The target is the competence/damage-inducible protein CinA-like protein from the Terrabacteria group.

Target sequence: MAEKAREVVDRLIKRKEHISFAESCTGGLAAAALVDIPDASRVFDASFVTYANEAKMKYLGVAEKTIETFGVVSEEVAGEMARGCAKANEAEVGVGISGVAGPGGGTEKKPVGMVCFGFFVNGRTETFTRYFGEIGRNEVRRCSVEFVYEHLCEMLEEAPLC

Starting minibinder sequence: GMTPRRKELRRELWKVARENNVEELVLDSPDKYTEEDFKDLMAMIKEYRAEAEDPDEPLYITVYHNEDGSLTAYDKDGNLIWEKQ

Structure prediction before any mutation:
Amino acid sequence: MAEKAREVVDRLIKRKEHISFAESCTGGLAAAALVDIPDASRVFDASFVTYANEAKMKYLGVAEKTIETFGVVSEEVAGEMARGCAKANEAEVGVGISGVAGPGGGTEKKPVGMVCFGFFVNGRTETFTRYFGEIGRNEVRRCSVEFVYEHLCEMLEEAPLC
Amino acid sequence: GMTPRRKELRRELWKVARENNVEELVLDSPDKYTEEDFKDLMAMIKEYRAEAEDPDEPLYITVYHNEDGSLTAYDKDGNLIWEKQ
Repeated sequence: MAEKAREVVDRLIKRKEHISFAESCTGGLAAAALVDIPDASRVFDASFVTYANEAKMKYLGVAEKTIETFGVVSEEVAGEMARGCAKANEAEVGVGISGVAGPGGGTEKKPVGMVCFGFFVNGRTETFTRYFGEIGRNEVRRCSVEFVYEHLCEMLEEAPLC
Repeated sequence: GMTPRRKELRRELWKVARENNVEELVLDSPDKYTEEDFKDLMAMIKEYRAEAEDPDEPLYITVYHNEDGSLTAYDKDGNLIWEKQ
């Protein structure tokens, strides 16, 4: 994970771009992994830990209709969180994370360990769902951050298309 | 994880979207898209651009990968603009 976070910081410096995070279940761990890397201040101004539904709407502009239609743990909400945090901080890259870390809060359709991700890069949003299983609250959170940095490396490998 | 070929096609899809002034492109679970899905999406973007009344108007496209394997695409107002079985 530290290698991938270093790569993300290095690529963002080269691209002259900034990143922001909108975290729920990960509680700031995604942003912390970036900040662990020296020179992170060159690519990072601020991020959000929007733990409550109302905070997602108020600070990130997540639509109430989206939460009502798809639920707060959904690719649709995670995508809006990604775009919302990027827009709020004038960052070219945004990441949204909404999931069920457990031990409670799961349902049959949205079990413990289900985490939704949104990745926004310059007008492009990709969303994903991962099912980490009942591996423990903090392990779900850790696995979520690992996926974030794996996928950021993939999206930032490509040269900007201006 | 995606194969190198599918990653290449995803990058081409991003390029085609940018070339056609797609201001926002949202891809739901693109790790599930086949090579044909990426190619069909590129064709869809070009056709949708060509049919737009204003050739300079920014476009907004959201693509869903449905459970039955089909793809559906929507505009910013939620109207269905394309589907593939």

Every structure and outcome here is computed rather than measured, with each effect judged by comparing predicted interfaces.

## Step 1: Leu25 and Pro30

The variant with glycine in place of Leu25 and isoleucine in place of Pro30, set against its parent, the starting design, is predicted to be a far weaker binder. In the parent, Leu25 in the first strand makes backbone hydrogen bonds with target Gly123 and Thr125, while Pro30 in the following loop rests against target Glu126 and Phe128. The variant cannot be placed reliably on the target, and this step alone cannot apportion the blame. The parent stays.

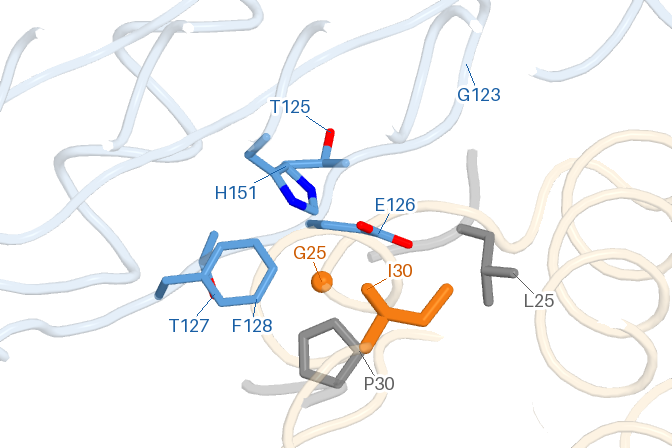
Glycine in place of Leu25 and isoleucine in place of Pro30, overlaid on the parent's pose, with old side chains gray, new ones orange and target residues, including Gly123, Thr125, Glu126 and Phe128, blue. The close-ups each come from a single predicted structure, whose polar contacts are dashed; only those that persist from model to model count as bonds in the text.

## Step 2: Leu25

With isoleucine in place of Leu25, the binder is predicted to bind much more weakly. Isoleucine is also hydrophobic and could offer the same backbone bonds, yet no dependable binding arrangement emerges. Leucine's particular shape may matter, and it is retained.

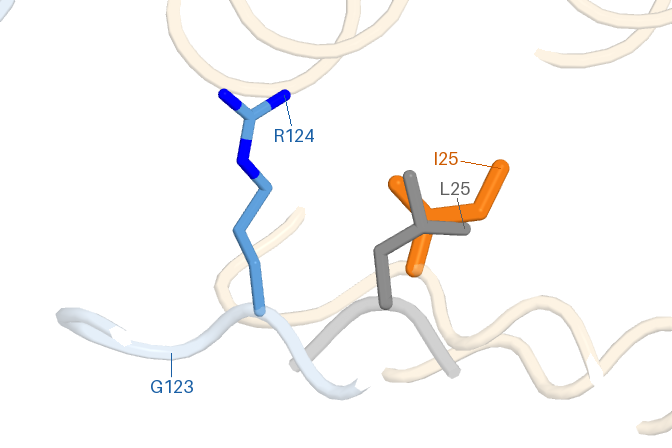
Isoleucine in place of Leu25, overlaid on the parent's pose near target Gly123 and Arg124.

## Step 3: Pro30

In the model, isoleucine in place of Pro30 appears to compromise binding severely. Proline's contacts with target Glu126 and Phe128 give way to an uncertain placement. This parent may rely on the rigid proline ring to hold its loop in shape. The substitution is dropped.

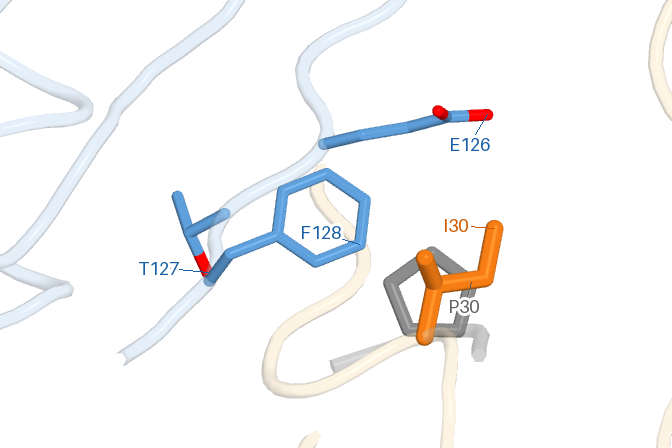
Isoleucine in place of Pro30, beside target Glu126, Thr127 and Phe128.

## Step 4: Leu25 and Pro30

Threonine in place of Leu25 with histidine in place of Pro30 is likely a major setback for predicted binding. Both the strand position beside target Thr125 and the loop position against target Phe128 become more polar, but the modelled complex is too uncertain to show which matters. Neither is kept.

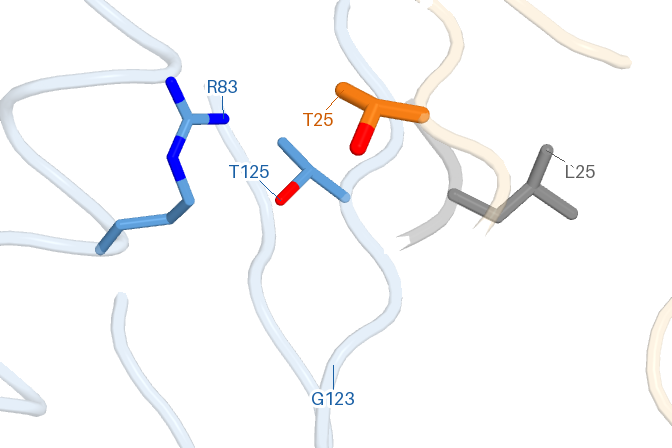
Threonine in place of Leu25, overlaid on the parent's pose near target Arg83, Gly123 and Thr125.

## Step 5: Leu13 and Glu24

The expectation is that alanine in place of Leu13 with isoleucine in place of Glu24 greatly weakens binding. Leu13, in the binder's first helix, has no consistent target contact, and Glu24, in the first strand, only grazes target Arg83 and Gly123. Such sparse contacts do not explain why the variant finds no reliable placement. The parent stands.

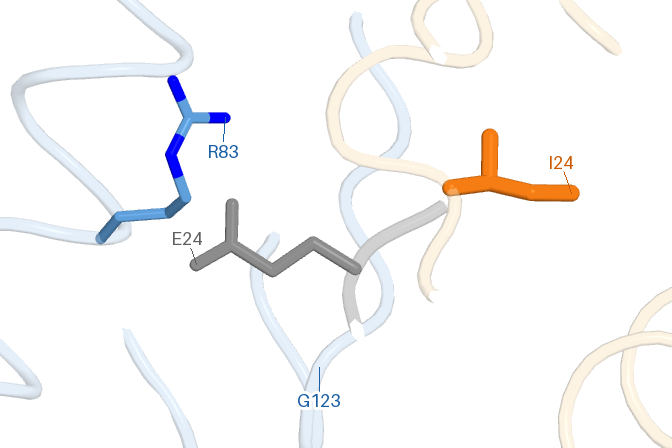
Isoleucine in place of Glu24, overlaid on the parent's pose near target Arg83 and Gly123.

## Step 6: Ser29 and Asp31

The variant with threonine in place of Ser29 and tryptophan in place of Asp31 is computed to be a far weaker binder than the parent. In the parent's loop, Ser29 hydrogen-bonds to target Glu75 and the backbone of Thr127, while Asp31 lies against target Phe128 and forms a salt bridge with Arg130. Tryptophan cannot replace that charge pairing, which may contribute, though the variant's placement is too doubtful to tell. Both are discarded.

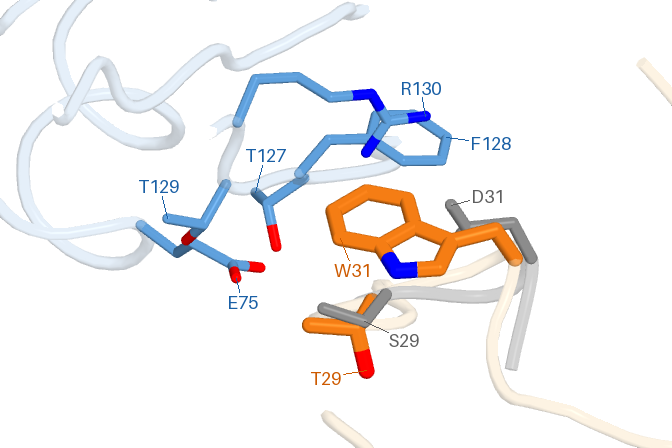
Threonine in place of Ser29 and tryptophan in place of Asp31, with target Glu75, Thr127, Phe128 and Arg130.

## Step 7: Trp14

With tyrosine in place of Trp14, the binder is predicted to bind more strongly. Tryptophan, on the first helix, leans against target Arg124. Tyrosine keeps that contact, also meets target Glu126 and Leu161, and hydrogen-bonds to Glu126. A ring tipped with a hydroxyl plausibly suits this mixed charged and nonpolar patch. Elsewhere, binder Tyr64 gains a hydrogen bond to target Glu76, while binder Leu25 and Ser29 lose theirs to target Gly123 and Glu75, respectively. This variant becomes the parent.

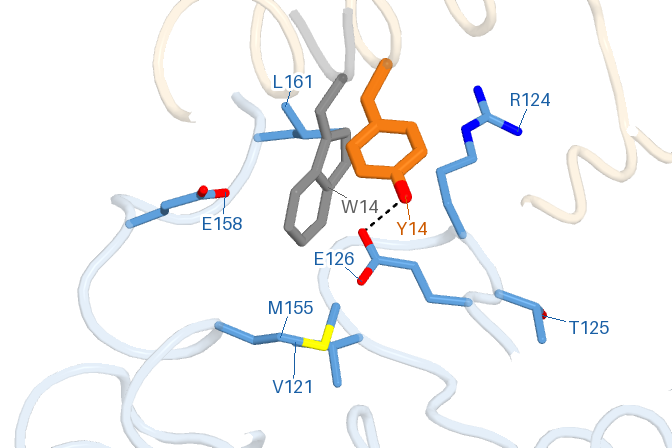
Tyrosine in place of Trp14, among target residues including Arg124, Glu126 and Leu161.

## Step 8: Asp28 and Ser29

By the prediction, tyrosine in place of Asp28 with lysine in place of Ser29 appears to boost binding. Asp28 holds a negative charge close to target Glu75, whereas tyrosine lies against target Glu75, Glu76 and Thr127. Binder Lys29 preserves the backbone bond to target Thr127 and adds a salt bridge to Glu75 and a hydrogen bond to Thr129. Trading repulsion for attraction probably suits this acidic patch, although neither substitution can be credited alone. Both pass into the new parent.

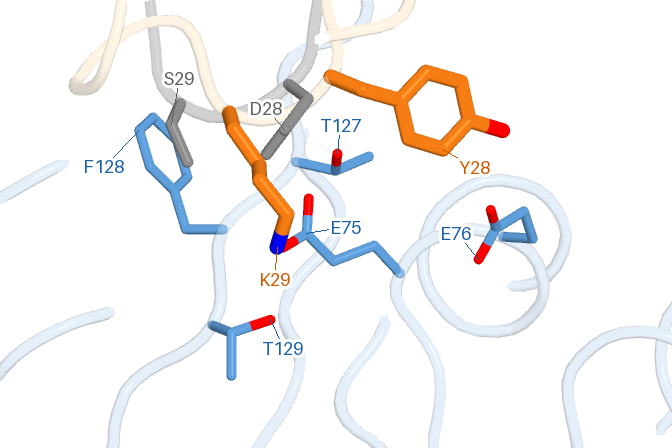
Tyrosine in place of Asp28 and lysine in place of Ser29, with target Glu75, Glu76, Thr127 and Thr129.

## Step 9: Leu27

Tyrosine in place of Leu27 is likely a setback for modelled affinity. Leucine pairs its backbone with target Thr125 and Thr127. Tyrosine loses the Thr127 bond and reaches target Arg124 and Glu126, hydrogen-bonding to the latter, while binder Tyr14 loses its hold on Glu126. The two tyrosines seem to compete for one site, so Leu27 stays.

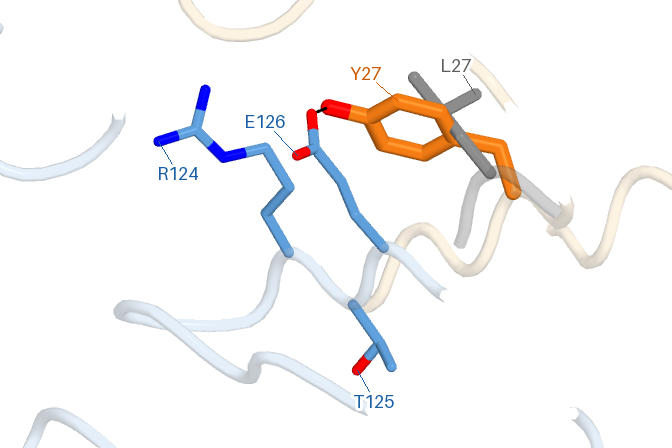
Tyrosine in place of Leu27, beside target Arg124, Thr125 and Glu126.

## Step 10: Leu25

Asparagine in place of Leu25 is expected to weaken binding sharply. The backbone bonds to target Gly123 and Thr125 persist, so the contacts do not explain the loss. Perhaps leucine supports the binder's own structure beneath the strand. The parent is unchanged.

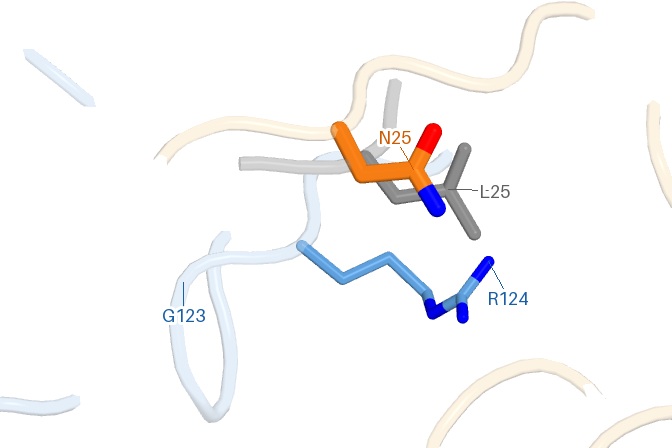
Asparagine in place of Leu25, near target Gly123 and Arg124.

## Step 11: Lys29

The variant with isoleucine in place of Lys29, set against the parent, is predicted to be a much weaker binder. Isoleucine still touches target Glu75 and bonds to the Thr127 backbone, but the salt bridge to Glu75 and the hydrogen bond to Thr129 disappear. A branched hydrocarbon seems a poor match for this polar patch. Lysine is retained.

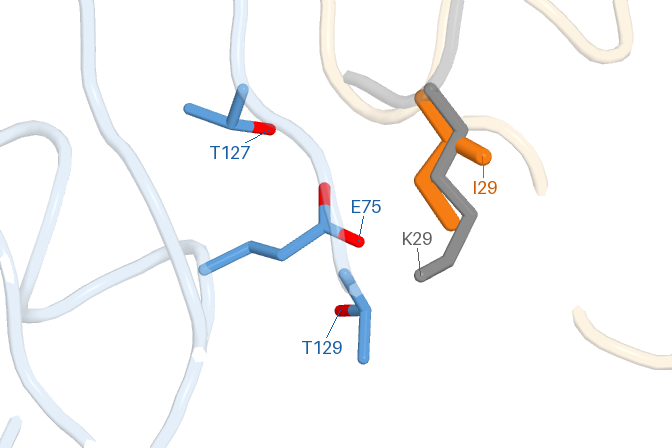
Isoleucine in place of Lys29, with target Glu75, Thr127 and Thr129.

## Step 12: Glu24 and Lys29

With isoleucine in place of Glu24 and tyrosine in place of Lys29, the binder is computed to bind far more weakly. Position 24 gives up a salt bridge with target Arg83 for a glancing contact with Arg124. Tyrosine hydrogen-bonds to target Glu76 but forfeits lysine's salt bridge to Glu75. Lost charge pairing at either position could be responsible, and neither substitution is kept.

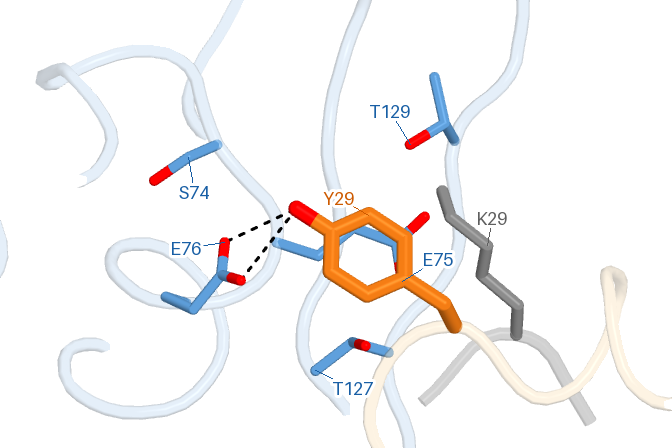
Tyrosine in place of Lys29, with target Glu75, Glu76, Thr127 and Thr129.

## Step 13: Lys7 and Val26

In the model, alanine in place of Lys7 with leucine in place of Val26 appears to be neutral. Alanine removes a salt bridge from the binder's first helix to target Glu154, while leucine sits against target Thr125 as valine does. Either that bridge is dispensable or other shifts offset its loss, such as a new backbone hydrogen bond from binder Val22 to target Arg124. The parent stays.

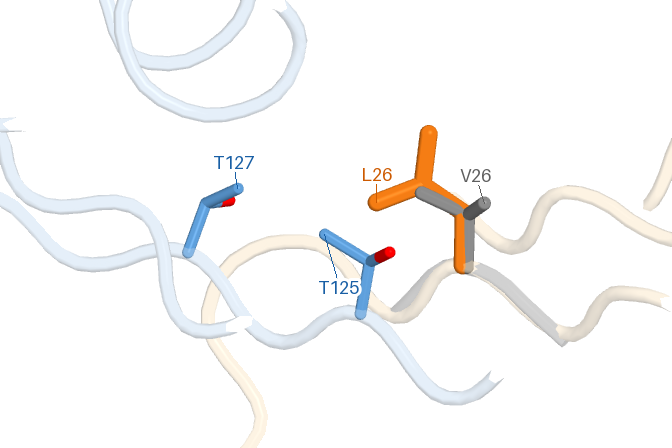
Leucine in place of Val26, beside target Thr125 and Thr127.

## Step 14: Arg10

Aspartate in place of Arg10 is likely a setback for predicted binding. Arginine, on the first helix, forms salt bridges with target Glu126 and Glu154. Aspartate pairs with target Arg124 instead, but brings a negative charge close to Glu126, and binder Lys7 also loses its bridge to Glu154. The new pairing apparently cannot cover those costs. Arg10 remains.

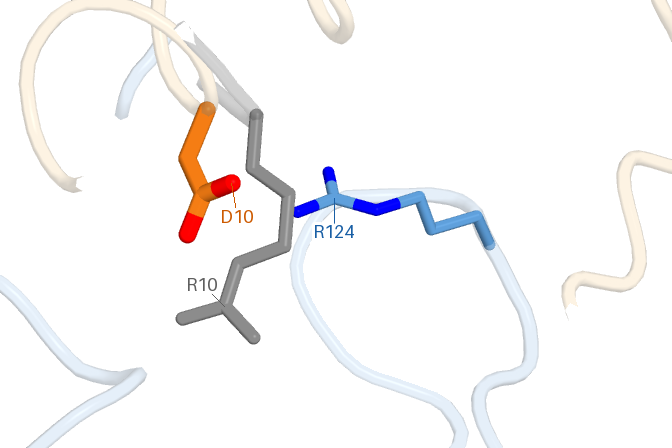
Aspartate in place of Arg10 near target Arg124, with the parent overlaid on the variant's pose.

## Step 15: Leu25

The expectation is that glycine in place of Leu25 greatly weakens binding. The backbone bond to target Thr125 survives, but the one to Gly123 goes. Since asparagine keeps both and still fares badly, the missing leucine side chain is the likelier cause. The substitution is dropped.

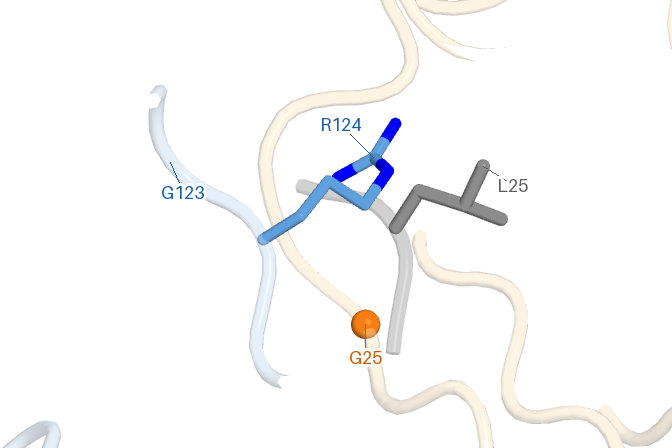
Glycine in place of Leu25, near target Gly123 and Arg124.

## Step 16: Pro30

The variant with isoleucine in place of Pro30, set against the current parent, is predicted to be a stronger binder. Isoleucine keeps the contacts with target Glu126 and Phe128 and adds a backbone hydrogen bond to Thr127, plausibly through the amide hydrogen that proline lacks. Binder Lys29 loses its backbone pairing with target Thr127, its salt bridge to Glu75 and its bond to Thr129, while binder Val22 and Glu23 gain backbone hydrogen bonds to target Arg124.

The same substitution fares very badly in step 3. The parents differ only by Tyr14, Tyr28 and Lys29, so some of these presumably let the loop do without proline. Ile30 is carried forward.

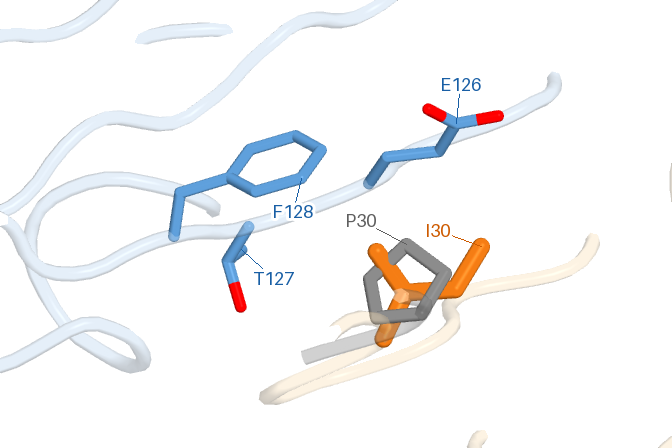
Isoleucine in place of Pro30, beside target Glu126, Thr127 and Phe128.

## Step 17: Val22 and Glu24

With isoleucine in place of Val22 and lysine in place of Glu24, the binder is predicted to bind more weakly. Position 22 loses its backbone bond to target Arg124 and merely brushes Leu161 and Cys162. Binder Glu24 forms salt bridges with target Arg83 and Lys87, whereas lysine only skims target Gly123 and Leu161. Reversing the charge beside a basic patch is a plausible cause, though it is not tested alone. The parent stands.

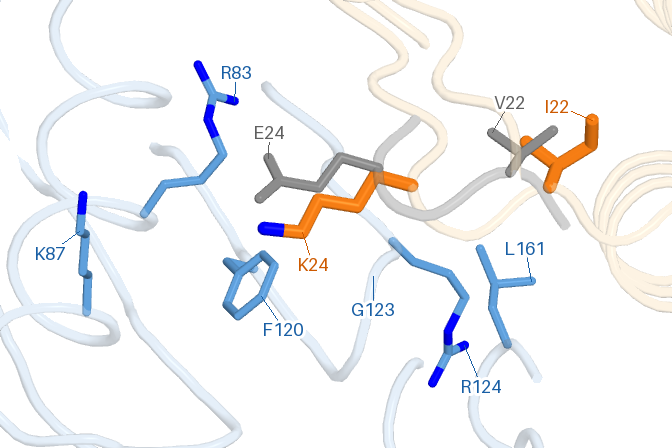
Isoleucine in place of Val22 and lysine in place of Glu24, with target residues including Arg83, Lys87, Arg124 and Leu161.

## What the target wants

The best design comes from step 16 and carries Tyr14, Tyr28, Lys29 and Ile30. Its interface is modelled with confidence, and it is predicted to bind far better than the starting design.

Final sequence: GMTPRRKELRRELYKVARENNVEELVLYKIDKYTEEDFKDLMAMIKEYRAEAEDPDEPLYITVYHNEDGSLTAYDKDGNLIWEKQ

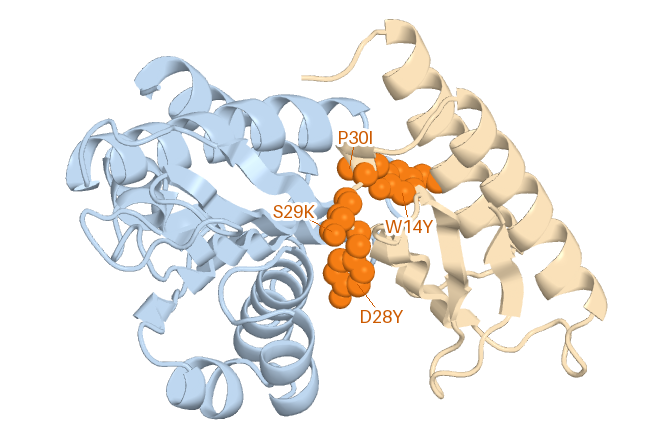
The whole final complex, with the target pale blue, the binder pale orange and side chains that differ from the start as orange spheres.

The predictions favor a binder strand whose backbone pairs with target Gly123, Thr125 and Thr127, with leucine at binder positions 25 and 27. Around that strand they favor complementary charges: binder Arg10 against target Glu126 and Glu154, binder Glu24 against target Arg83 and Lys87, and binder Asp31 against target Arg130, though the evidence for the last two comes from paired substitutions. Tyrosine suits binder position 14, where it meets target Arg124 and Glu126. In the binder's loop, Tyr28 and Lys29 together suit the acidic patch around target Glu75, and once these three are present, hydrophobic Ile30 is preferred against target Phe128.

The predictions argue against replacing binder Leu25, even with isoleucine, and against an acid at position 10, a tyrosine at 27 or an isoleucine at 29. They also favor revisiting a rejected substitution once the residues around it have changed.